Worked problems on a minibinder for virginiamycin B lyase

The target is virginiamycin B lyase, and the sequence shown may be one domain of it.
Target sequence: MNEINESYDTDSVREFTVSDADAGPYALAEGPDGALWFTLVHRGAVARRDPDDGRVTVHPVGDGPTVIAPGPDGALWFTEYRAHRIGRITPEGHYASFAPLTPEGGPFGITAGPDGAMWFTLSSADRVGRVTMDGEVTEHPAPGAFPSALTAGPDGALWCTLNQGNAIGRLTPDGHGTAYPLPTPGAAPVGIAAGPDGALWFTEIGAGRIGRITVTGDLTEYPLSDPAARPHAVTAGPNGALWFTEWGSGRVGRITVDGRVTSYPLSRTDCEPHGIAVHDGALWCALETGSLARIQVPA
Starting binder sequence: MSENWRLLETVERRGRVYRIYYDPENRDGSRPPGFAVEEEGRVVLYYVDGKFRLEVPVVMSHLLFLMLIVRELDRRLR

Co-folded model of the target and the binder:
Amino acid sequence: MNEINESYDTDSVREFTVSDADAGPYALAEGPDGALWFTLVHRGAVARRDPDDGRVTVHPVGDGPTVIAPGPDGALWFTEYRAHRIGRITPEGHYASFAPLTPEGGPFGITAGPDGAMWFTLSSADRVGRVTMDGEVTEHPAPGAFPSALTAGPDGALWCTLNQGNAIGRLTPDGHGTAYPLPTPGAAPVGIAAGPDGALWFTEIGAGRIGRITVTGDLTEYPLSDPAARPHAVTAGPNGALWFTEWGSGRVGRITVDGRVTSYPLSRTDCEPHGIAVHDGALWCALETGSLARIQVPA
Amino acid sequence: MSENWRLLETVERRGRVYRIYYDPENRDGSRPPGFAVEEEGRVVLYYVDGKFRLEVPVVMSHLLFLMLIVRELDRRLR
């Protein structure tokens, strides 16, 4: 009898080795070429997984590539945390990089903004930056300490987590910032995404919770069953739920907009899942141990 | 690491070894206690007076984890 085939979660999860164990797949996004692009945070590289045959092509970039997102120019944009730069790579492999105005600011999060530019956080400098498709950089103070992930909200503003400020930040494109303190001490928020309900959903890595904030600032927090789950990244899934990685427990979670949580084990509790994205009708997450995991979305 | 820093905890993560030191030296109340995190003989971050100061960039997953550990250790020592 094959005991490993009897788990509900084995029907839902498949893992694909994409690198050696030291390279550190960290974040991922579907590119405009239909491929899955991911960062290798420990190797100074981004990689492309071919959608047809799964072949992985590795592209050297700046040190510490962390979060990656598609841009309106048809390229992939990513933060180079250790190099302190913003990287850009075309689907054909043409790499360029851009310096923020603040040196050594530790770029971490990056997203396409509502204004056709890429927006990024400088976590170590407490700033939010903006780079146009032509490479012009501007910066604003973040509305709190250690801005981490950011996303465009349905209200036309940028929303970010303030990991050390223990708050959610809102920044208008012209730089007006507001902070919404979290009620849980030590929440230490990291991931944030717009949900299908018009709210922003975020992870509280320090407290083992998923949070939700409306565009008017109304906060709700949902505890996970494991307070050491350490939820990291979050994204909206195709069926109206939010999906998130549990870096501390080696799981992927799903939360409905009314707060019902389901959790799926990955192959190992120490596989360290980080980024998560929709690709090919499924959820994919990066495992720092050298794999990507594909989670089948329930119908 | 100086003679005033005491090793509290060693953390291994993805083949990197981080040593967390604590300086309890506040004999006259003139300065707050502090933490230093070291990798391969170099301090990568300090936590002093409730603030982190990043010295050598570490990859973000490790940084987030180290900051959580240091805050928890600080809470325990209060």
All structures and outcomes below are computed, not measured: they are model-based predictions, and no experiment has tested any of them.

Problem. The starting design serves as the template, the design each variant is compared with. L63 sits on the binder's helix. Is it true that L to F at position 63 would leave binding to the target unaffected?

Solution. No, predicted binding would drop, and by a large margin. In the template, L63 packs against the target's F146. In the variant, the model cannot place F63 reliably, so its new contacts cannot be read. The ring is probably too bulky for the space that leucine fills. The template stays as it was.

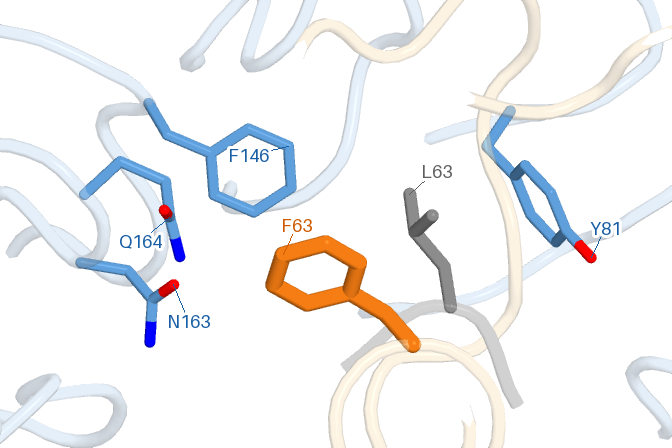
L to F at position 63, with the old side chain in gray, the new one in orange and the target's Y81, F146, N163 and Q164 in blue. Dashes in these pictures mark polar contacts in a single prediction; the description keeps to bonds found in a majority of the models.

Problem. R14 lies in a binder loop. Say we engineered R to Q at position 14 into the binder. Gain, loss, or no real change in binding?

Solution. Loss, the model predicts. The side chain of R14 hydrogen-bonds to the backbone of the target's A21 and packs against the target's E272, E288 and T289. Q14 keeps only the packing on E272. Glutamine is polar but uncharged, so it probably suits a site with two acidic residues less well than arginine does. The template is unchanged.

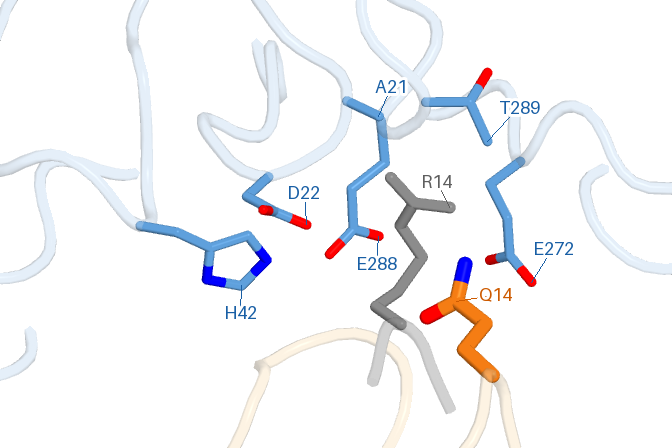
R to Q at position 14, with the target's A21, D22, H42, E272, E288 and T289.

Problem. M67 is on the helix, one turn on from L63. What happens to binding in the variant with M to L at position 67?

Solution. It likely goes down, by the model's estimate. M67 packs against the target's F146 and Q164, whereas L67 makes only slight contact with the target's N163 and Q164. Other binder residues pick up contacts: F52 with the target's F146, L64 with H232 and L68 with W247. These do not make up the predicted loss. Leucine is shorter than methionine, which may be why it no longer reaches F146. The template stays in place.

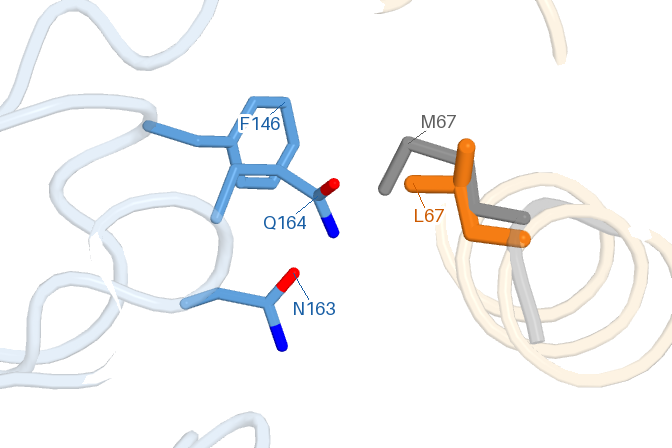
M to L at position 67, with the target's F146, N163 and Q164.

Problem. L54 is on a binder strand. Would you kindly tell me whether the variant with L to M at position 54 is a gain or a loss for binding, in your view?

Solution. Seemingly a gain, as predicted. L54 packs against the target's S124, and M54 packs against the target's F146 instead. Exchanging a small polar neighbor for a large aromatic one probably gives a nonpolar side chain a better partner. This variant becomes the template, so M54 is carried forward.

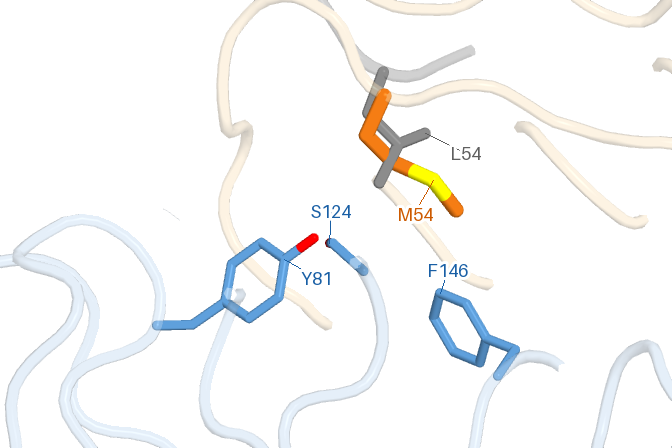
L to M at position 54, with the target's Y81, S124 and F146.

Problem. V59 lies in the loop just before the helix. Where does the variant with V to I at position 59 land relative to the template, which now has M54?

Solution. Below it, on the model's prediction. V59 packs against the target's V41 and H42, while I59 keeps H42 and loses V41. Nearby, the binder's P57 also loses its packing on the target's Y81. The extra carbon is probably more than this spot accommodates without a shift. The template does not change.

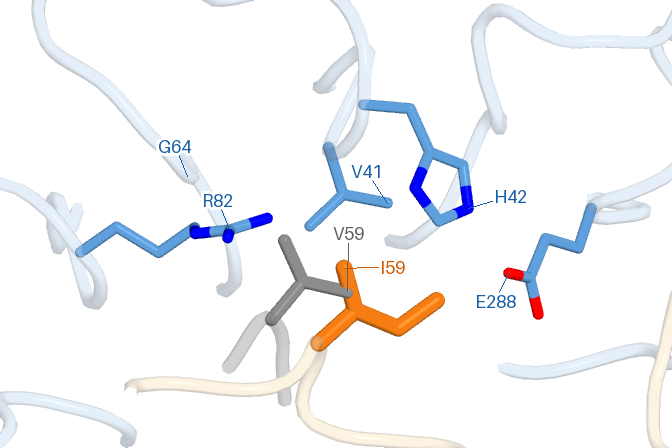
V to I at position 59, with the target's V41, H42, G64, R82 and E288.

Problem. R13 is on a binder strand, next to R14. Is it true that R to S at position 13 would leave binding to the target unaffected?

Solution. No, binding would drop, and the predicted loss is large. R13 packs against the target's W247 and forms a salt bridge with the target's E272. S13 holds no lasting contact with the target. The surroundings shift too: R14 gains a side-chain hydrogen bond to the backbone of the target's W247 but loses T289, M54 trades F146 for Y81, and P57 loses Y81. Serine is short and uncharged, so it cannot replace the salt bridge, which is the likeliest reason for the loss. The template stays.

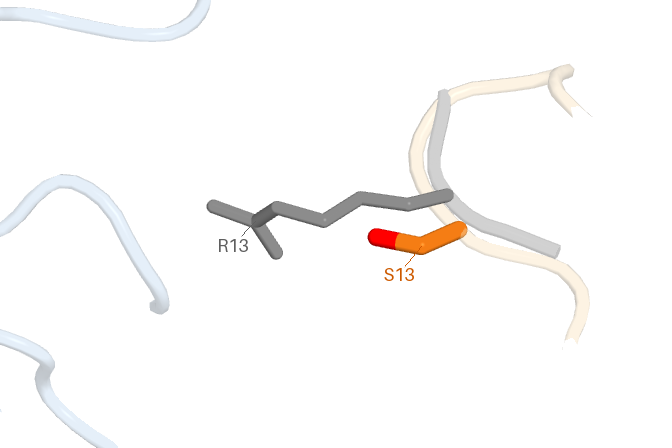
R to S at position 13, with the old binder laid onto the new pose and no target residue close enough to be drawn.

Problem. M60 is at the start of the helix. Say we engineered M to E at position 60 into the binder. Gain, loss, or no real change in binding?

Solution. Loss, according to the prediction. M60 packs against five target residues: Y26, T66, Y81, F108 and F146. E60 keeps Y26 and F108 and adds a hydrogen bond to Y26, and the backbone of the binder's S61 also gains one to Y26. The new hydrogen bonds do not rescue the variant. A negative charge is probably a poor fit among so many aromatic rings. The template is kept.

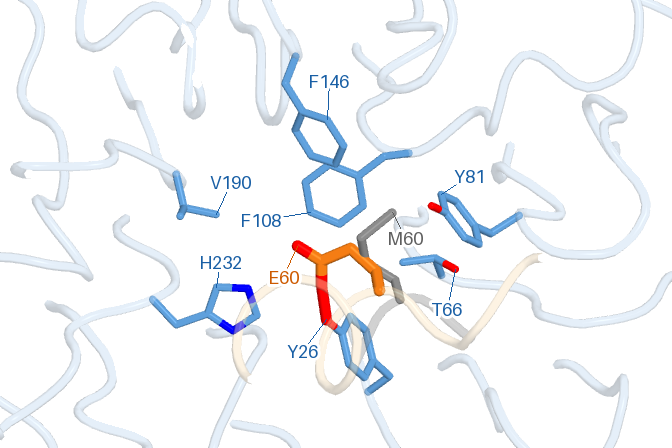
M to E at position 60, with the target's Y26, T66, Y81, F108, F146, V190 and H232.

Problem. L68 is farther along the helix. What happens to binding in the variant with L to M at position 68?

Solution. It likely goes down, with a large predicted loss. The contacts do not explain why: L68 packs against the target's I205, and M68 keeps that contact while adding the target's R230. The result shows only that the model is sensitive to this position, even to an exchange of one nonpolar side chain for another. The template remains the same.

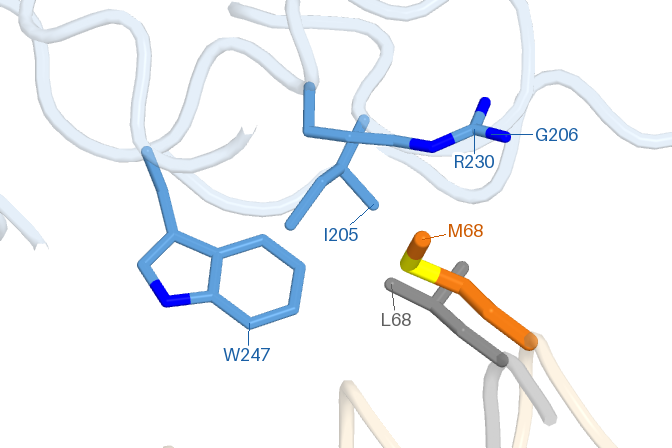
L to M at position 68, with the target's I205, G206, R230 and W247.

Problem. Return to R13, this time with a nonpolar replacement. Would you kindly tell me whether the variant with R to I at position 13 is a gain or a loss for binding, in your view?

Solution. Seemingly a loss, and a large one by prediction. I13 still packs against the target's W247, as R13 does, but the salt bridge with the target's E272 is gone. Elsewhere, M54 loses its packing on the target's F146. Compare the serine variant, which loses both the W247 packing and the salt bridge. Here the packing survives and the predicted loss is still large, so the positive charge facing E272 is probably what matters most. The template carries on with R13.

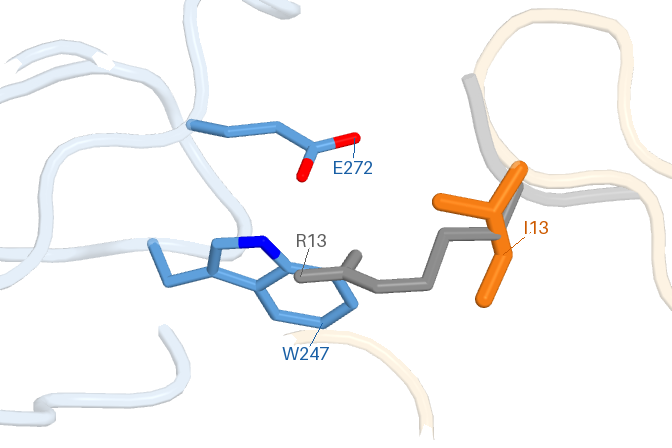
R to I at position 13, with the old binder laid onto the new pose and the target's W247 and E272 drawn.

Problem. Position 59 comes up again, with a different branched side chain. Where does the variant with V to L at position 59 land relative to the template?

Solution. Below it, the model suggests. L59 keeps the target's H42 and gains R82, but it loses V41, and P57 again loses the target's Y81. The isoleucine variant shows the same two losses. Both replacements are larger than valine, so size is the probable difficulty. The template keeps V59.

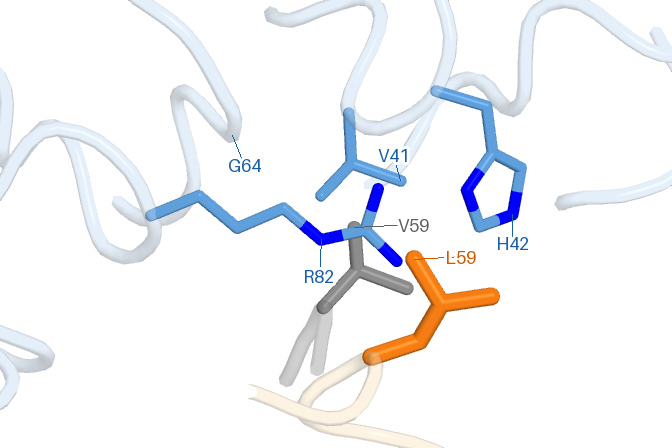
V to L at position 59, with the target's V41, H42, G64 and R82.

Problem. V58 is in the same loop, between P57 and V59. Is it true that V to P at position 58 would leave binding to the target unaffected?

Solution. No, predicted binding would rise. The contacts give no explanation. V58 makes only marginal contact with the target's Y81 and R82, P58 does the same, and P57 even loses its packing on R82. Proline restricts the backbone, so a stiffer loop is one possible reason, but the contacts cannot confirm it. This variant becomes the template, which now has M54 and P58.

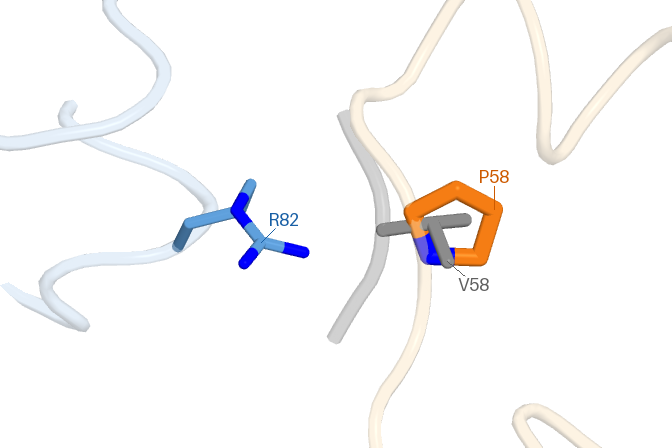
V to P at position 58, with the target's R82.

Problem. Consider an aromatic side chain at position 68. Say we engineered L to F at position 68 into the binder. Gain, loss, or no real change in binding?

Solution. Loss, and a large one in the prediction. In the current template, L68 packs against the target's I205 and W247. The model finds no dependable placement for F68, so there are no new contacts to compare. The added bulk of the ring may be at fault, though size alone would not account for the methionine result at this position. The template retains L68.

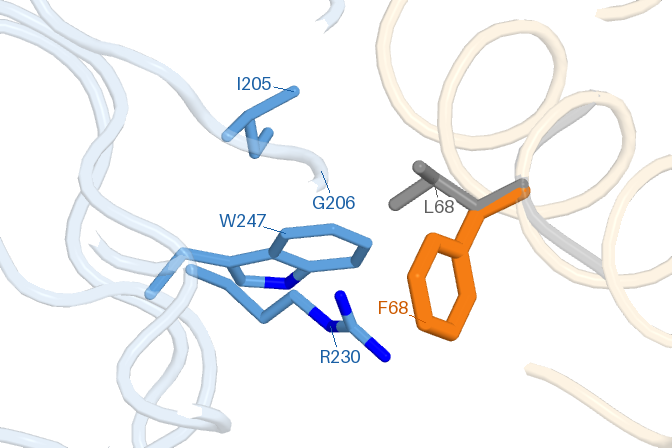
L to F at position 68, with the variant laid onto the earlier design's pose and the target's I205, G206, R230 and W247 drawn.

Problem. Position 63 now receives a smaller side chain. What happens to binding in the variant with L to V at position 63?

Solution. It likely goes up, the model predicts. L63 packs against the target's Y81 and F146, and V63 keeps only Y81. Elsewhere, R14 gains packing on the target's E272, R13 loses a salt bridge with E288, and V59 loses packing on R82. This tally leans toward loss, so the contacts do not account for the gain. A tight site that prefers less bulk would fit both this result and the poor showing of phenylalanine, but that is an inference. The variant becomes the template, with M54, P58 and V63.

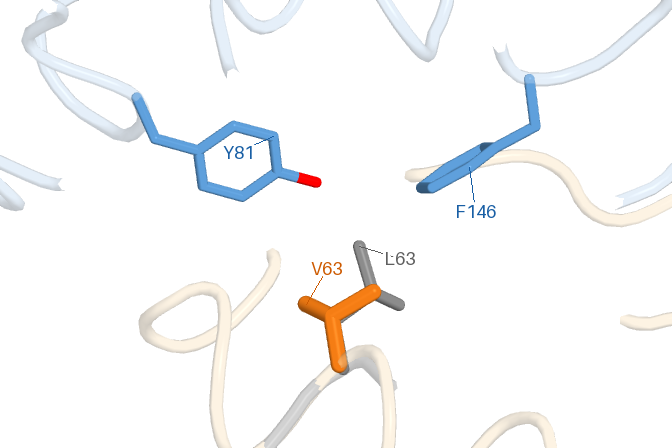
L to V at position 63, with the target's Y81 and F146.

Problem. Position 60 is tried with an aromatic side chain. Would you kindly tell me whether the variant with M to Y at position 60 is a gain or a loss for binding, in your view?

Solution. Seemingly a loss, on the computed evidence. M60 packs against the target's Y26, T66, Y81, F108 and F146. Y60 keeps the last three, gives up Y26 and T66, and gains packing on S123 with hydrogen bonds to S123 and S148. Elsewhere, R14 is no longer close to the like-charged R268 of the target, and L64 loses F108. The new polar contacts do not offset the loss. Tyrosine's rigid ring probably fills this site less well than methionine's flexible chain. The template keeps M60.

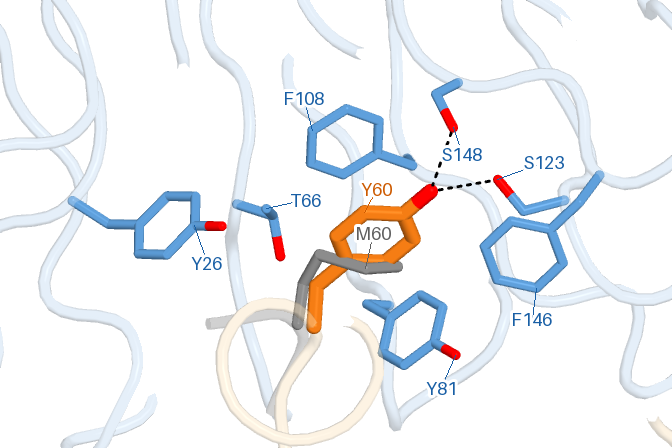
M to Y at position 60, with the target's Y26, T66, Y81, F108, S123, F146 and S148.

Problem. Glutamate at position 60 is tested once more, now on a template that also has P58 and V63. Where does the variant with M to E at position 60 land relative to this template?

Solution. Far below it, by prediction. M60 has the same five target neighbors as before, and this time the model cannot settle on a position for E60. The earlier glutamate variant is also predicted to lose, though less severely. Both results fit the inference that a charge is unwelcome among these aromatic rings. The template stands.

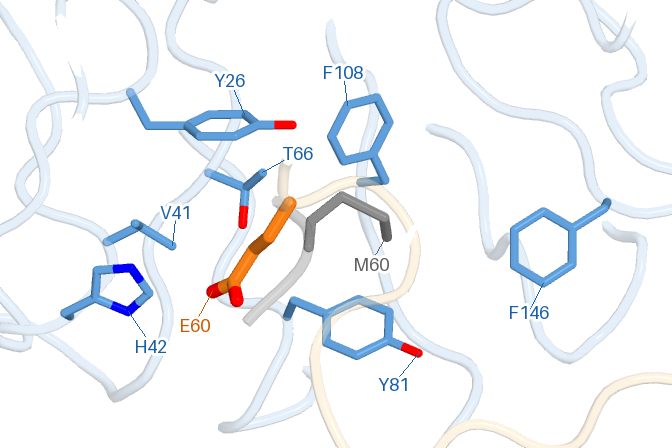
M to E at position 60, with the target's Y26, V41, H42, T66, Y81, F108 and F146.

The best design overall is therefore the starting binder with L to M at position 54, V to P at position 58 and L to V at position 63. It is predicted to bind far better than the start, and its interface is modelled with confidence.
Final binder sequence: MSENWRLLETVERRGRVYRIYYDPENRDGSRPPGFAVEEEGRVVLYYVDGKFRMEVPPVMSHVLFLMLIVRELDRRLR

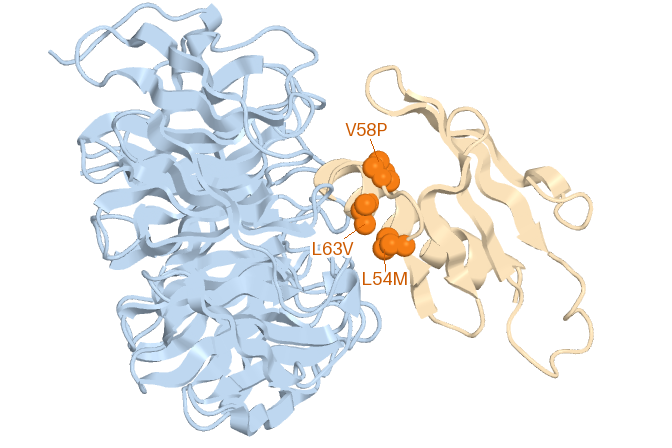
The whole final complex, with the target in pale blue, the binder in pale orange and the side chains that differ from the start as orange spheres.

What does this target want from a binder? The predictions favor arginine at positions 13 and 14, facing the target's acidic E272 and E288. At 13, neither a small polar nor a nonpolar side chain serves, and at 14 an uncharged polar one falls short. They favor methionine at 60, among the target's Y26, T66, Y81, F108 and F146; avoid a negative charge there, and do not count on tyrosine's extra hydrogen bonds to compensate. Methionine is also preferred at 67 and 54, where it reaches the target's F146 and leucine does worse. Valine is preferred at 59, since both larger side chains lose the target's V41. At 63 the trend runs toward less bulk, with valine best and phenylalanine worst. Leucine should stay at 68, although the contacts do not say why methionine fails. Proline at 58 is favored for reasons the contacts leave open. Other contacts in the final model, such as F65 on the target's W247 or R71 with Q164, were never varied, so their importance remains unknown.